Interviewer: On the UPF0125 protein OFBG_00027 from Oxalobacter, what surface does this 79-residue minibinder cover? Here are the two sequences, one for each chain.
Target: MAETSTDSKMIPVQVCHVQPDRQIILDIRVPEKTTLIEAIEKSGILDLLSRQIRENEVGIFGKKRPFDTELNAHDRIEIYRPLSTTPQESRRLRTSLQDR
Starting binder: PEEILREMKKKVKRIIKKELGEEFSKEAKVSVRKEKGYYIYTFEHSGYSLKLISKEPSEKAPKLFLELVKVFYRFIRNQ

A model of the two together, with the target as the first chain:
Amino acid sequence: MAETSTDSKMIPVQVCHVQPDRQIILDIRVPEKTTLIEAIEKSGILDLLSRQIRENEVGIFGKKRPFDTELNAHDRIEIYRPLSTTPQESRRLRTSLQDR
Amino acid sequence: PEEILREMKKKVKRIIKKELGEEFSKEAKVSVRKEKGYYIYTFEHSGYSLKLISKEPSEKAPKLFLELVKVFYRFIRNQ
Repeated sequence: MAETSTDSKMIPVQVCHVQPDRQIILDIRVPEKTTLIEAIEKSGILDLLSRQIRENEVGIFGKKRPFDTELNAHDRIEIYRPLSTTPQESRRLRTSLQDR
Repeated sequence: PEEILREMKKKVKRIIKKELGEEFSKEAKVSVRKEKGYYIYTFEHSGYSLKLISKEPSEKAPKLFLELVKVFYRFIRNQ
């Protein structure tokens, strides 16, 4: 318990989101055992995107991962665009909403 | 040229100081840089950093960067 009580060692991670005309890159530090979704929420990036994300829209180093994946130091967390370009965005969201 | 980038940096720093306070602004590092058709806005504070890389030199990028900084600062402050 000394390691956890000596301040839940902090690890550096990066949260990235790429759009056609811009990239957003956040370098943050999170406690050990922080999960993928916790780091994304802690970064504040979801507020800026004004949307919820799905598990198939996030990954680490280019591979999709479950939200509860525990992070390692220097992990690059990636928030992908919805699957389509312009005209297909509605189709993907519509399918997801229908499955409620 | 460099003068345009310097003016953009001044604008971003002034907005950050006005919105987030002078003490926070003193500890923050803000830069704006141009590389081969991209503008790179960087904010650093307390070991955290935010970077916005944008092709568009429009007024939208500085406003977006400020909004990113506001949200990011809230999470930095709550660490």

Designer: Mainly one exposed target strand, Arg22 to Arg29, and a neighbouring patch around Lys42 to Leu48. The binder's third strand, Tyr48 to Ile53, pairs with the target strand through backbone hydrogen bonds, while its third helix lays Leu64, Leu68, Val71, Phe72 and Phe75 over greasy and mixed ground. The structures and the verdicts I give are all computed; nobody has measured binding here.

Interviewer: The first round changes two residues in the binder's third helix, Leu68Ile and Val71Ala. Is the pair a gain-of-affinity change?

Designer: No, predicted affinity drops. Ile68 keeps Leu68's contacts with target Ile24 and Leu48. Val71 touches Gly44 and Leu48, but Ala71 reaches only Gly44, and binder Phe75 loses Ser43. Alanine's smaller side chain probably covers too little, though the round cannot separate the two substitutions. The starting design stays the parent.

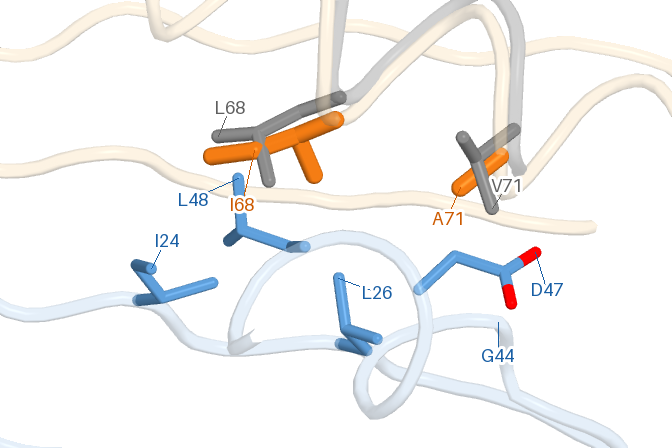
Leu68Ile and Val71Ala near target Ile24, Leu26, Gly44, Asp47 and Leu48, with the old side chains gray, the new ones orange and the target's residues blue. Only one of the repeated predictions is pictured each time, with dashes for its possible hydrogen bonds; some don't hold up in repeat predictions, and the text doesn't count them.

Interviewer: Next come Lys51Ile in the third strand and Phe75Ile in the third helix. Can this variant out-bind the parent?

Designer: No, it is predicted to fall far short. Position 51 keeps its backbone hydrogen bond with target Ile25. Phe75 rests on Lys42 and Ser43, whereas Ile75 keeps only Ser43. Elsewhere, binder Leu52 loses Arg22 and Val71 loses Leu48. A likely reason is that isoleucine offers less surface than phenylalanine's ring. The parent is unchanged.

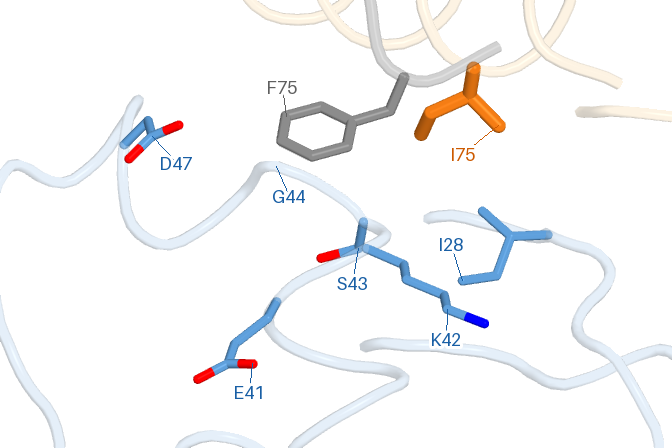
Phe75Ile near target Ile28, Glu41, Lys42, Ser43, Gly44 and Asp47.

Interviewer: Now four together: Tyr48Asn, Ser49Ile and Leu50Phe in the third strand, with Leu68Ile in the third helix. True or false: this variant binds less tightly than the parent?

Designer: False; it is predicted to bind more tightly, and it becomes the new parent. Tyr48 packs against Ile28 and Arg29; Asn48 still touches Ile28, and its side chain hydrogen-bonds to the backbone of Arg29. Ile49 keeps the backbone bond with Asp27 but gives up serine's additional one. Phe50 covers Ile28 as well as Leu26, which plausibly helps because both are greasy. Ile68 holds Leu48 but not Ile24. Binder Arg74 gains a salt bridge with Asp47, while Phe72 loses Leu26 and Ile28. The credit belongs to the set, not to any one member.

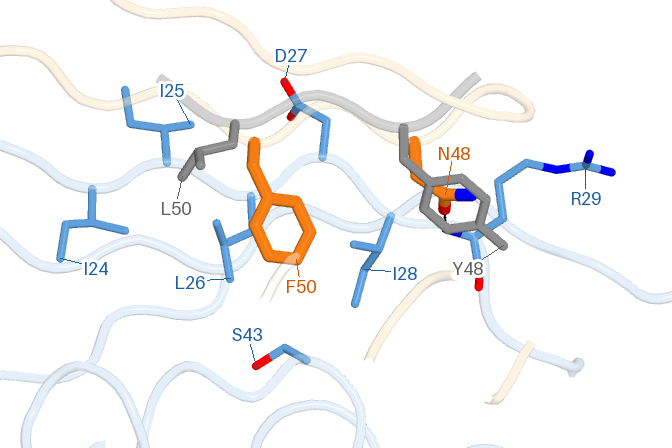
Tyr48Asn and Leu50Phe near target Ile24, Ile25, Leu26, Asp27, Ile28, Arg29 and Ser43.

Interviewer: On that new parent, the next round makes Lys55His, in the loop after the third strand, and Ile68Tyr in the helix. What verdict would you give it?

Designer: Unfavourable; predicted binding goes down. His55 keeps the backbone hydrogen bond with target Asp21, and Tyr68 still packs on Leu48. Binder Phe50 even gains Ile24, and Phe72 gains Ile28. What disappears is the salt bridge between Arg74 and Asp47, and losing that charge pairing may be the cost. The parent stands.

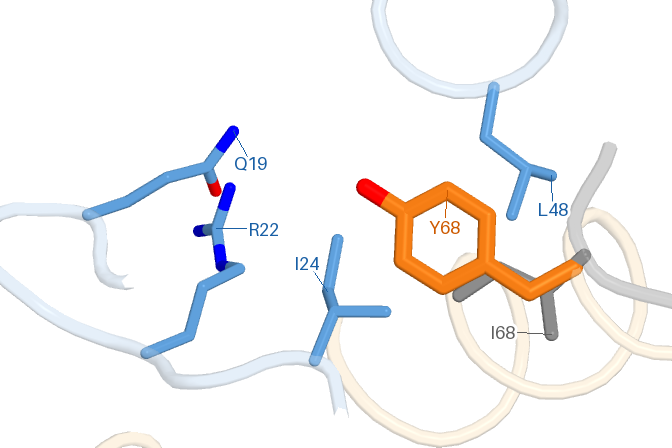
Ile68Tyr near target Gln19, Arg22, Ile24 and Leu48.

Interviewer: This round has Phe50Met, Lys51Ser and Ile53Lys in the strand, plus Lys55Arg in the loop. Does the combination damage the interface?

Designer: Yes, binding likely suffers. Met50 holds Leu26 but loses Ile28. Ser51 keeps its backbone bond with Ile25 without the packing lysine provides. Lys53 retains both the backbone bond and the packing at Gln23. Arg55 keeps the backbone bond with Asp21, packs on that residue and adds a side-chain bond to the backbone of Pro20. Ile68 gains Ile24, and Phe72 gains Leu26 and Ile28, but Arg74 loses Asp47. Perhaps the reduced greasy cover from positions 50 and 51 matters most; the mixture leaves that open. The parent remains.

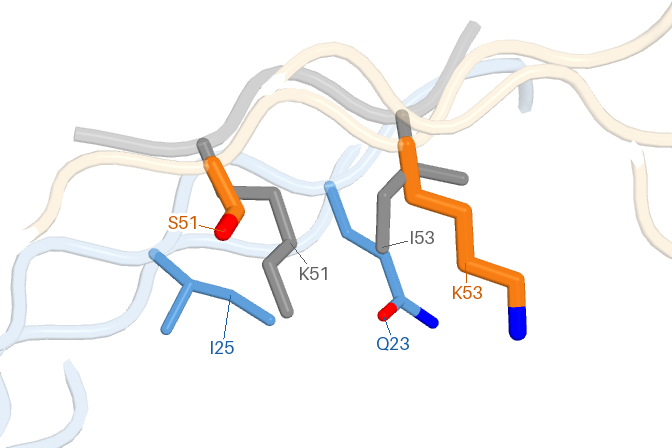
Lys51Ser and Ile53Lys near target Gln23 and Ile25.

Interviewer: Then Phe50Arg in the strand and Phe75Leu in the helix. Do they raise, lower or preserve binding?

Designer: They lower it, by prediction. Arg50 still packs on Leu26 and its side chain bonds to the backbone of Ser43, but Ile28 is lost. Phe75 covers Ile28, Lys42 and Ser43; Leu75 touches only Gly44. Binder Ile53 swaps its packing on Gln23 for Ile25, and Val71 picks up Asp47. Asn48 loses its bond to Arg29, and Arg74 its salt bridge. Replacing two aromatic rings probably strips away greasy contact. The parent holds.

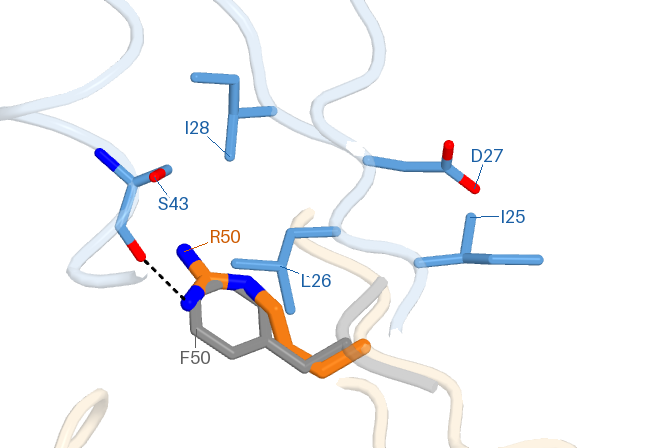
Phe50Arg near target Ile25, Leu26, Asp27, Ile28 and Ser43.

Interviewer: The following round combines Lys55Ser and Ala61Glu, both in loops, Leu64Ile in the third helix and Gln79Ala at the chain's end. Is it a gain-of-affinity set?

Designer: No, it is predicted to reduce affinity greatly. Ser55 keeps the backbone bond with Asp21 and adds a side-chain bond to that residue's backbone. Ile64 still packs on Arg22, as leucine does. Ala79 gives up only a marginal touch on Arg29. Ala61 has no steady contact, whereas Glu61 forms a salt bridge with Arg22 but also sits close to Asp21. Repulsion between those two negative charges is a plausible cost, though not an isolated one. The parent is kept.

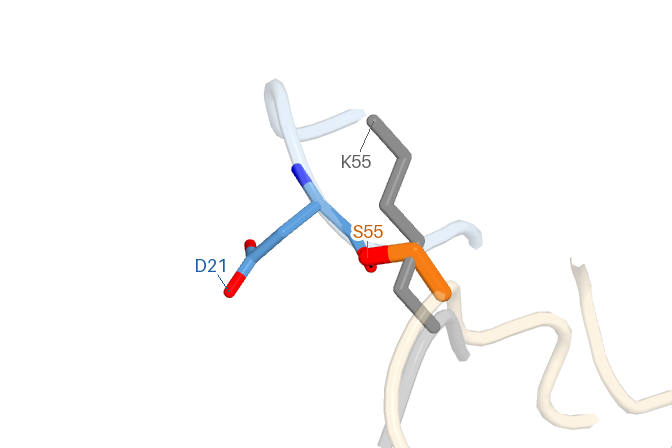
Lys55Ser near target Asp21.

Interviewer: Now Phe50Trp and Leu52Ala in the strand, Arg74Pro in the helix and Gln79Ile at the end. Can this one out-bind the parent?

Designer: No, it falls far short in the predictions, and the model cannot place the complex with confidence, so there are no new contacts to trust. At stake are Phe50 on Leu26 and Ile28, Leu52 on Arg22, Arg74's salt bridge with Asp47 and Gln79's slight touch on Arg29. Proline cannot supply arginine's charge and fits poorly within helices, which may contribute. The parent survives.

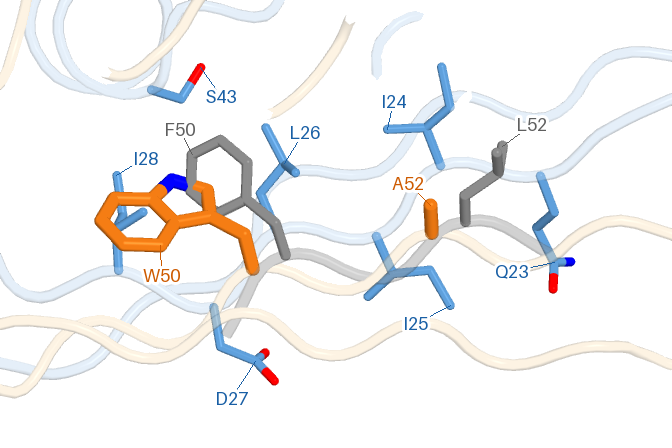
Phe50Trp and Leu52Ala near target Gln23, Ile24, Ile25, Leu26, Asp27, Ile28 and Ser43.

Interviewer: Next, Leu52Met in the strand and Glu67Arg in the helix. True or false: the variant binds less tightly than the parent?

Designer: True; it is predicted to bind much less tightly. Glu67 only grazes Leu48, while Arg67 packs on it and its side chain bonds to its backbone. Against that, Leu52's packing on Arg22 shrinks to Met52's faint touch on Gln23, and Ile53 stops packing on Gln23. The damage probably comes from the strand side, where greasy cover is lost. No change of parent.

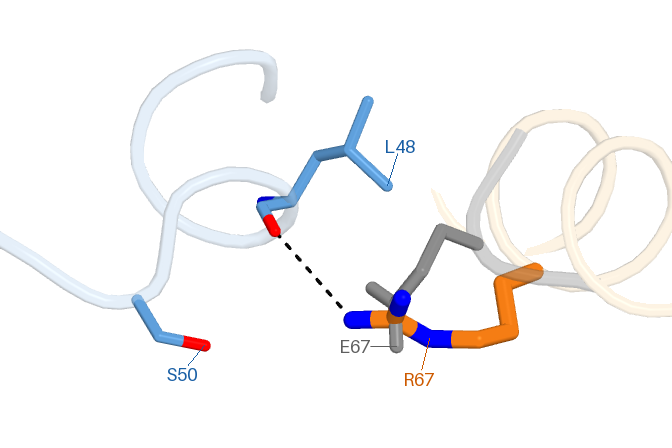
Glu67Arg near target Leu48 and Ser50.

Interviewer: Glu67Arg returns, this time with Glu7Arg in the first helix. What is the verdict?

Designer: Favourable; predicted binding goes up, and this becomes the parent. Arg67 again packs on Leu48 and bonds to its backbone. Position 7 has no steady target contact before or after. The new contacts at 67 are the likelier source of the gain, but Glu7Arg is never tested alone. Set beside the previous round, this adds to the suspicion against Leu52Met.

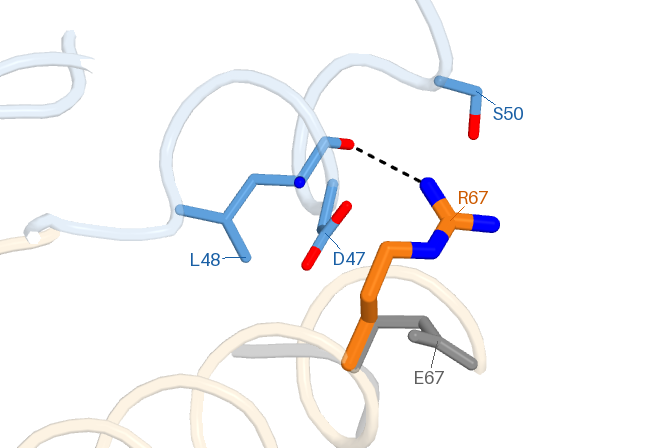
Glu67Arg near target Asp47, Leu48 and Ser50.

Interviewer: From this parent, the round makes Gly47Trp and Lys55Asn in loops, Ile53Gly in the strand and Arg67Trp in the helix. Does it damage the interface?

Designer: Yes, binding likely suffers badly, and again the predicted complex has no trustworthy arrangement. The parent has Gly47 lightly touching Asp27 and Arg29, Ile53 paired with and packed on Gln23, Lys55 paired with Asp21, and Arg67 holding Leu48. Glycine has no side chain to replace isoleucine's packing, one possible reason among four changes. The parent stays.

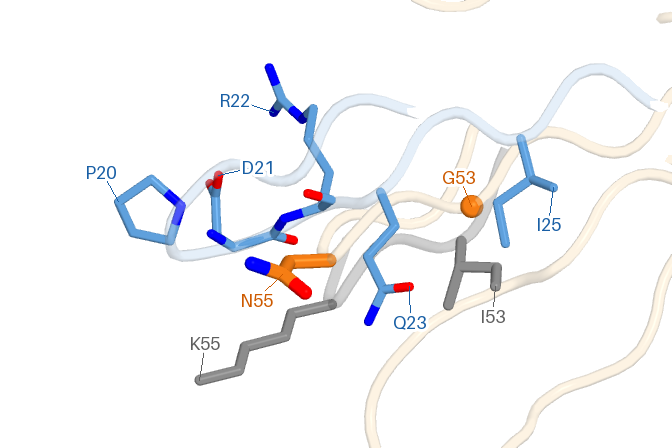
Ile53Gly and Lys55Asn, with the variant laid onto the earlier design's pose, near target Pro20, Asp21, Arg22, Gln23 and Ile25.

Interviewer: Then Ile16Val in the first helix and Lys51Arg in the strand. Raise, lower or preserve?

Designer: Predicted binding is lowered. Yet Arg51 keeps the backbone bond with Ile25, packs on it and adds a salt bridge with Asp27, and Phe50 regains Ile28. Position 16 makes no steady target contact either way. The contacts do not explain the drop. The parent is retained.

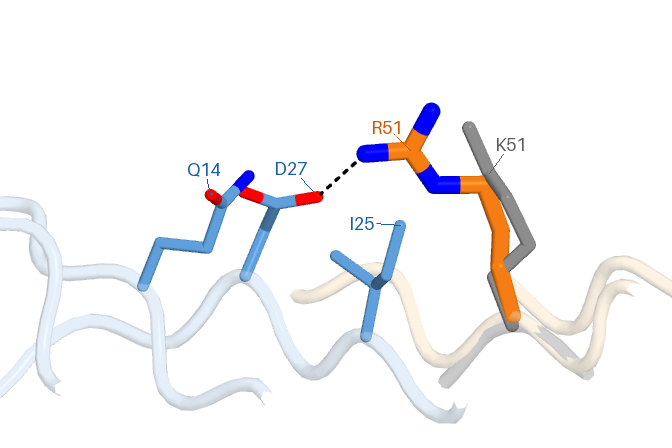
Lys51Arg near target Gln14, Ile25 and Asp27.

Interviewer: Lys51Arg comes back, paired with Ile40Val in the second strand. Is this a gain-of-affinity pair?

Designer: No, predicted affinity is about unchanged, so the parent is too. Arg51 makes the same packing and salt bridge as in the previous round, and position 40 makes no steady target contact. Perhaps arginine's opposite-charge pairing with Asp27 simply adds little here. The comparison hints that Ile16Val costs something, without proving it.

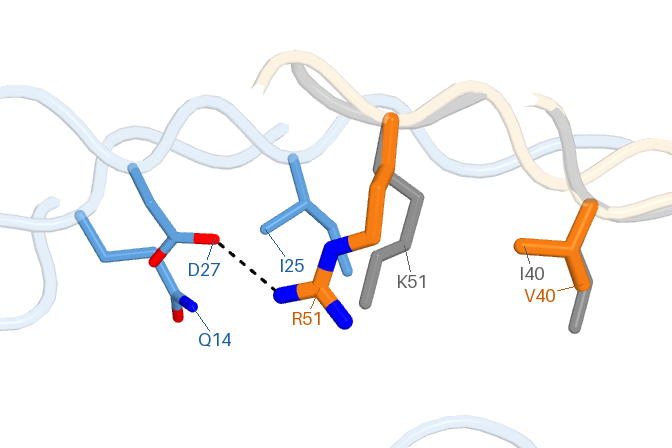
Lys51Arg and Ile40Val, with the old binder laid onto the new pose, near target Gln14, Ile25 and Asp27.

Interviewer: Four strand substitutions follow: Ile49His, Phe50Met, Leu52Glu and Ile53Glu. Can they out-bind the parent?

Designer: No, they fall far short in the predictions, without a reliable placement. The parent relies here on backbone bonds from 49 to Asp27 and from 53 to Gln23, and on packing by Phe50 on Leu26, Leu52 on Arg22 and Ile53 on Gln23. Two glutamates probably swap needed greasy surface for charge. The parent persists.

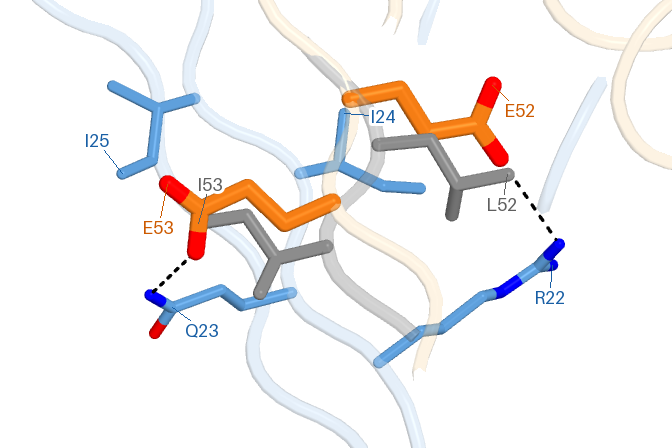
Leu52Glu and Ile53Glu near target Arg22, Gln23, Ile24 and Ile25.

Interviewer: Now Phe50Val in the strand, Lys55Tyr and Ala61Glu in loops, and Arg67Lys in the helix. True or false: it binds less tightly than the parent?

Designer: True, and by a large predicted margin. Val50 keeps Leu26. Tyr55 keeps the backbone bond with Asp21, packs on Asp21 and Arg22 and bonds to Gln23. Glu61 again pairs with Arg22 while crowding Asp21. Lys67 packs on Leu48 but loses the bond to its backbone. Ile68 gains Ile24 and Phe72 gains Ile28. Like charges at 61 and Asp21 are again a plausible liability, not a proven one. The parent stays put.

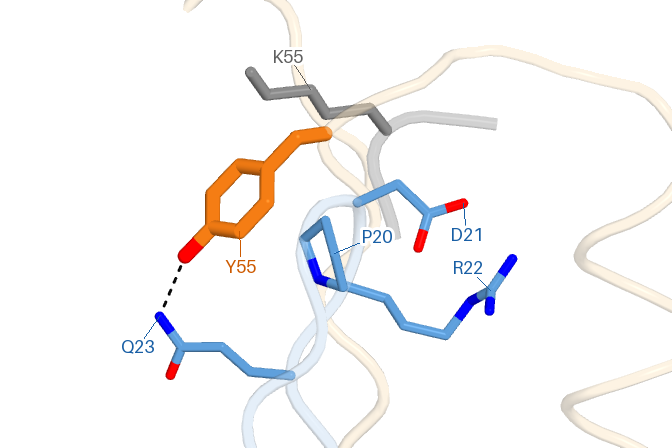
Lys55Tyr near target Pro20, Asp21, Arg22 and Gln23.

Interviewer: The next set is Gly47Pro in a loop, Arg67Gln and Val71Arg in the helix, and Gln79Glu at the end. Your verdict?

Designer: Unfavourable; predicted binding goes down, and the binder shifts on the target. Pro47 packs on Arg29. Gln67 merely brushes Asp47, losing Leu48. Arg71 keeps Gly44 and gains a salt bridge with Asp47, but gives up Leu48. Glu79 loses faint touches on Arg29 and Lys42. Phe50 gains Ile28, Leu64 trades Arg22 for Leu48, Ile68 trades Leu48 for Leu26, and Arg74 loses Asp47. The new charge pair may merely replace the old one. The parent continues.

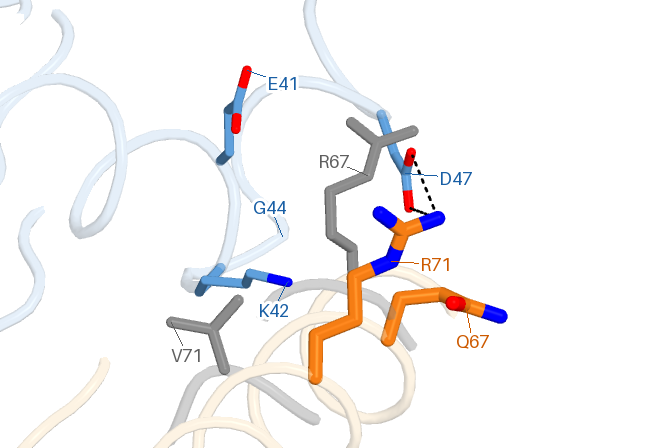
Arg67Gln and Val71Arg, with the old binder laid onto the new pose, near target Glu41, Lys42, Gly44 and Asp47.

Interviewer: And Glu19Arg in the first helix with Ser25Ala in the second: does that damage the interface?

Designer: Yes, binding likely suffers severely. Neither position has a steady target contact before or after, and Phe50 even gains Ile28. The contacts offer no explanation, so I leave the cause open. The parent is not replaced.

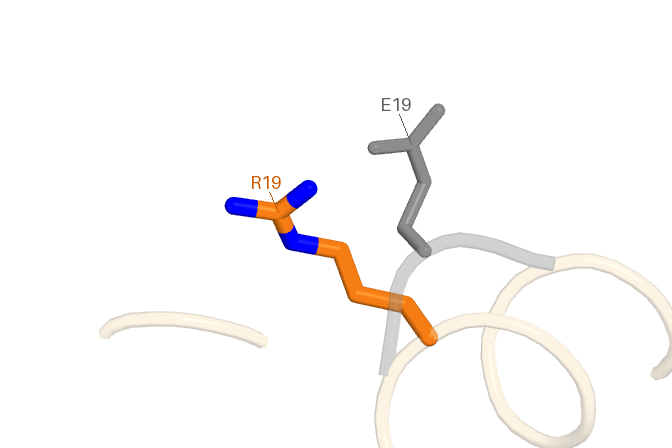
Glu19Arg in the binder's first helix, with no target residue close enough to be drawn.

Interviewer: So which design finishes as the best?

Designer: The one carrying Glu7Arg, Tyr48Asn, Ser49Ile, Leu50Phe, Glu67Arg and Leu68Ile. Its predicted binding is far better than the starting design's, and its modelled interface is confident.
Final binder: PEEILRRMKKKVKRIIKKELGEEFSKEAKVSVRKEKGYYIYTFEHSGNIFKLISKEPSEKAPKLFLRIVKVFYRFIRNQ

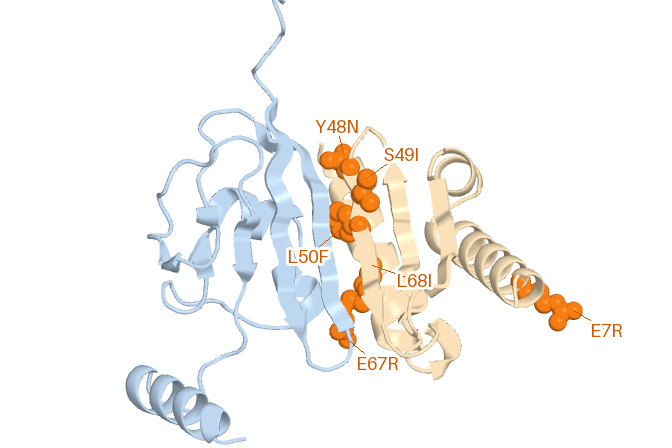
The whole final complex, target pale blue and binder pale orange, with the side chains that differ from the start shown as orange spheres.

Interviewer: What does this target want from a binder?

Designer: The predictions favor a strand paired along Asp21 to Arg29, with greasy side chains where it packs. Position 50 does best as phenylalanine over Leu26; methionine, arginine, tryptophan and valine all appear in losing sets. Leucine at 52, over Arg22, and isoleucine at 53, over Gln23, look worth keeping. Asn48 suits the backbone of Arg29. Position 51 tolerates arginine at best, without a gain.

On the helix, keep Phe75 broad and aromatic over Ile28, Lys42 and Ser43, and Val71 greasy against Gly44 and Leu48. Isoleucine at 68 is acceptable in good company. Positive charge suits the end near Asp47 and Leu48: Arg74 pairs with Asp47, and Arg67 grips Leu48 better than glutamate, lysine or glutamine.

Avoid glutamate at 61, near Asp21, and be wary of replacing Lys55, since every set that does so loses, even with its backbone bond intact. Most of these lessons come from combined substitutions, so they are leanings, not proofs. Nor is distance from the target a guarantee of safety, as the pair at 19 and 25 shows.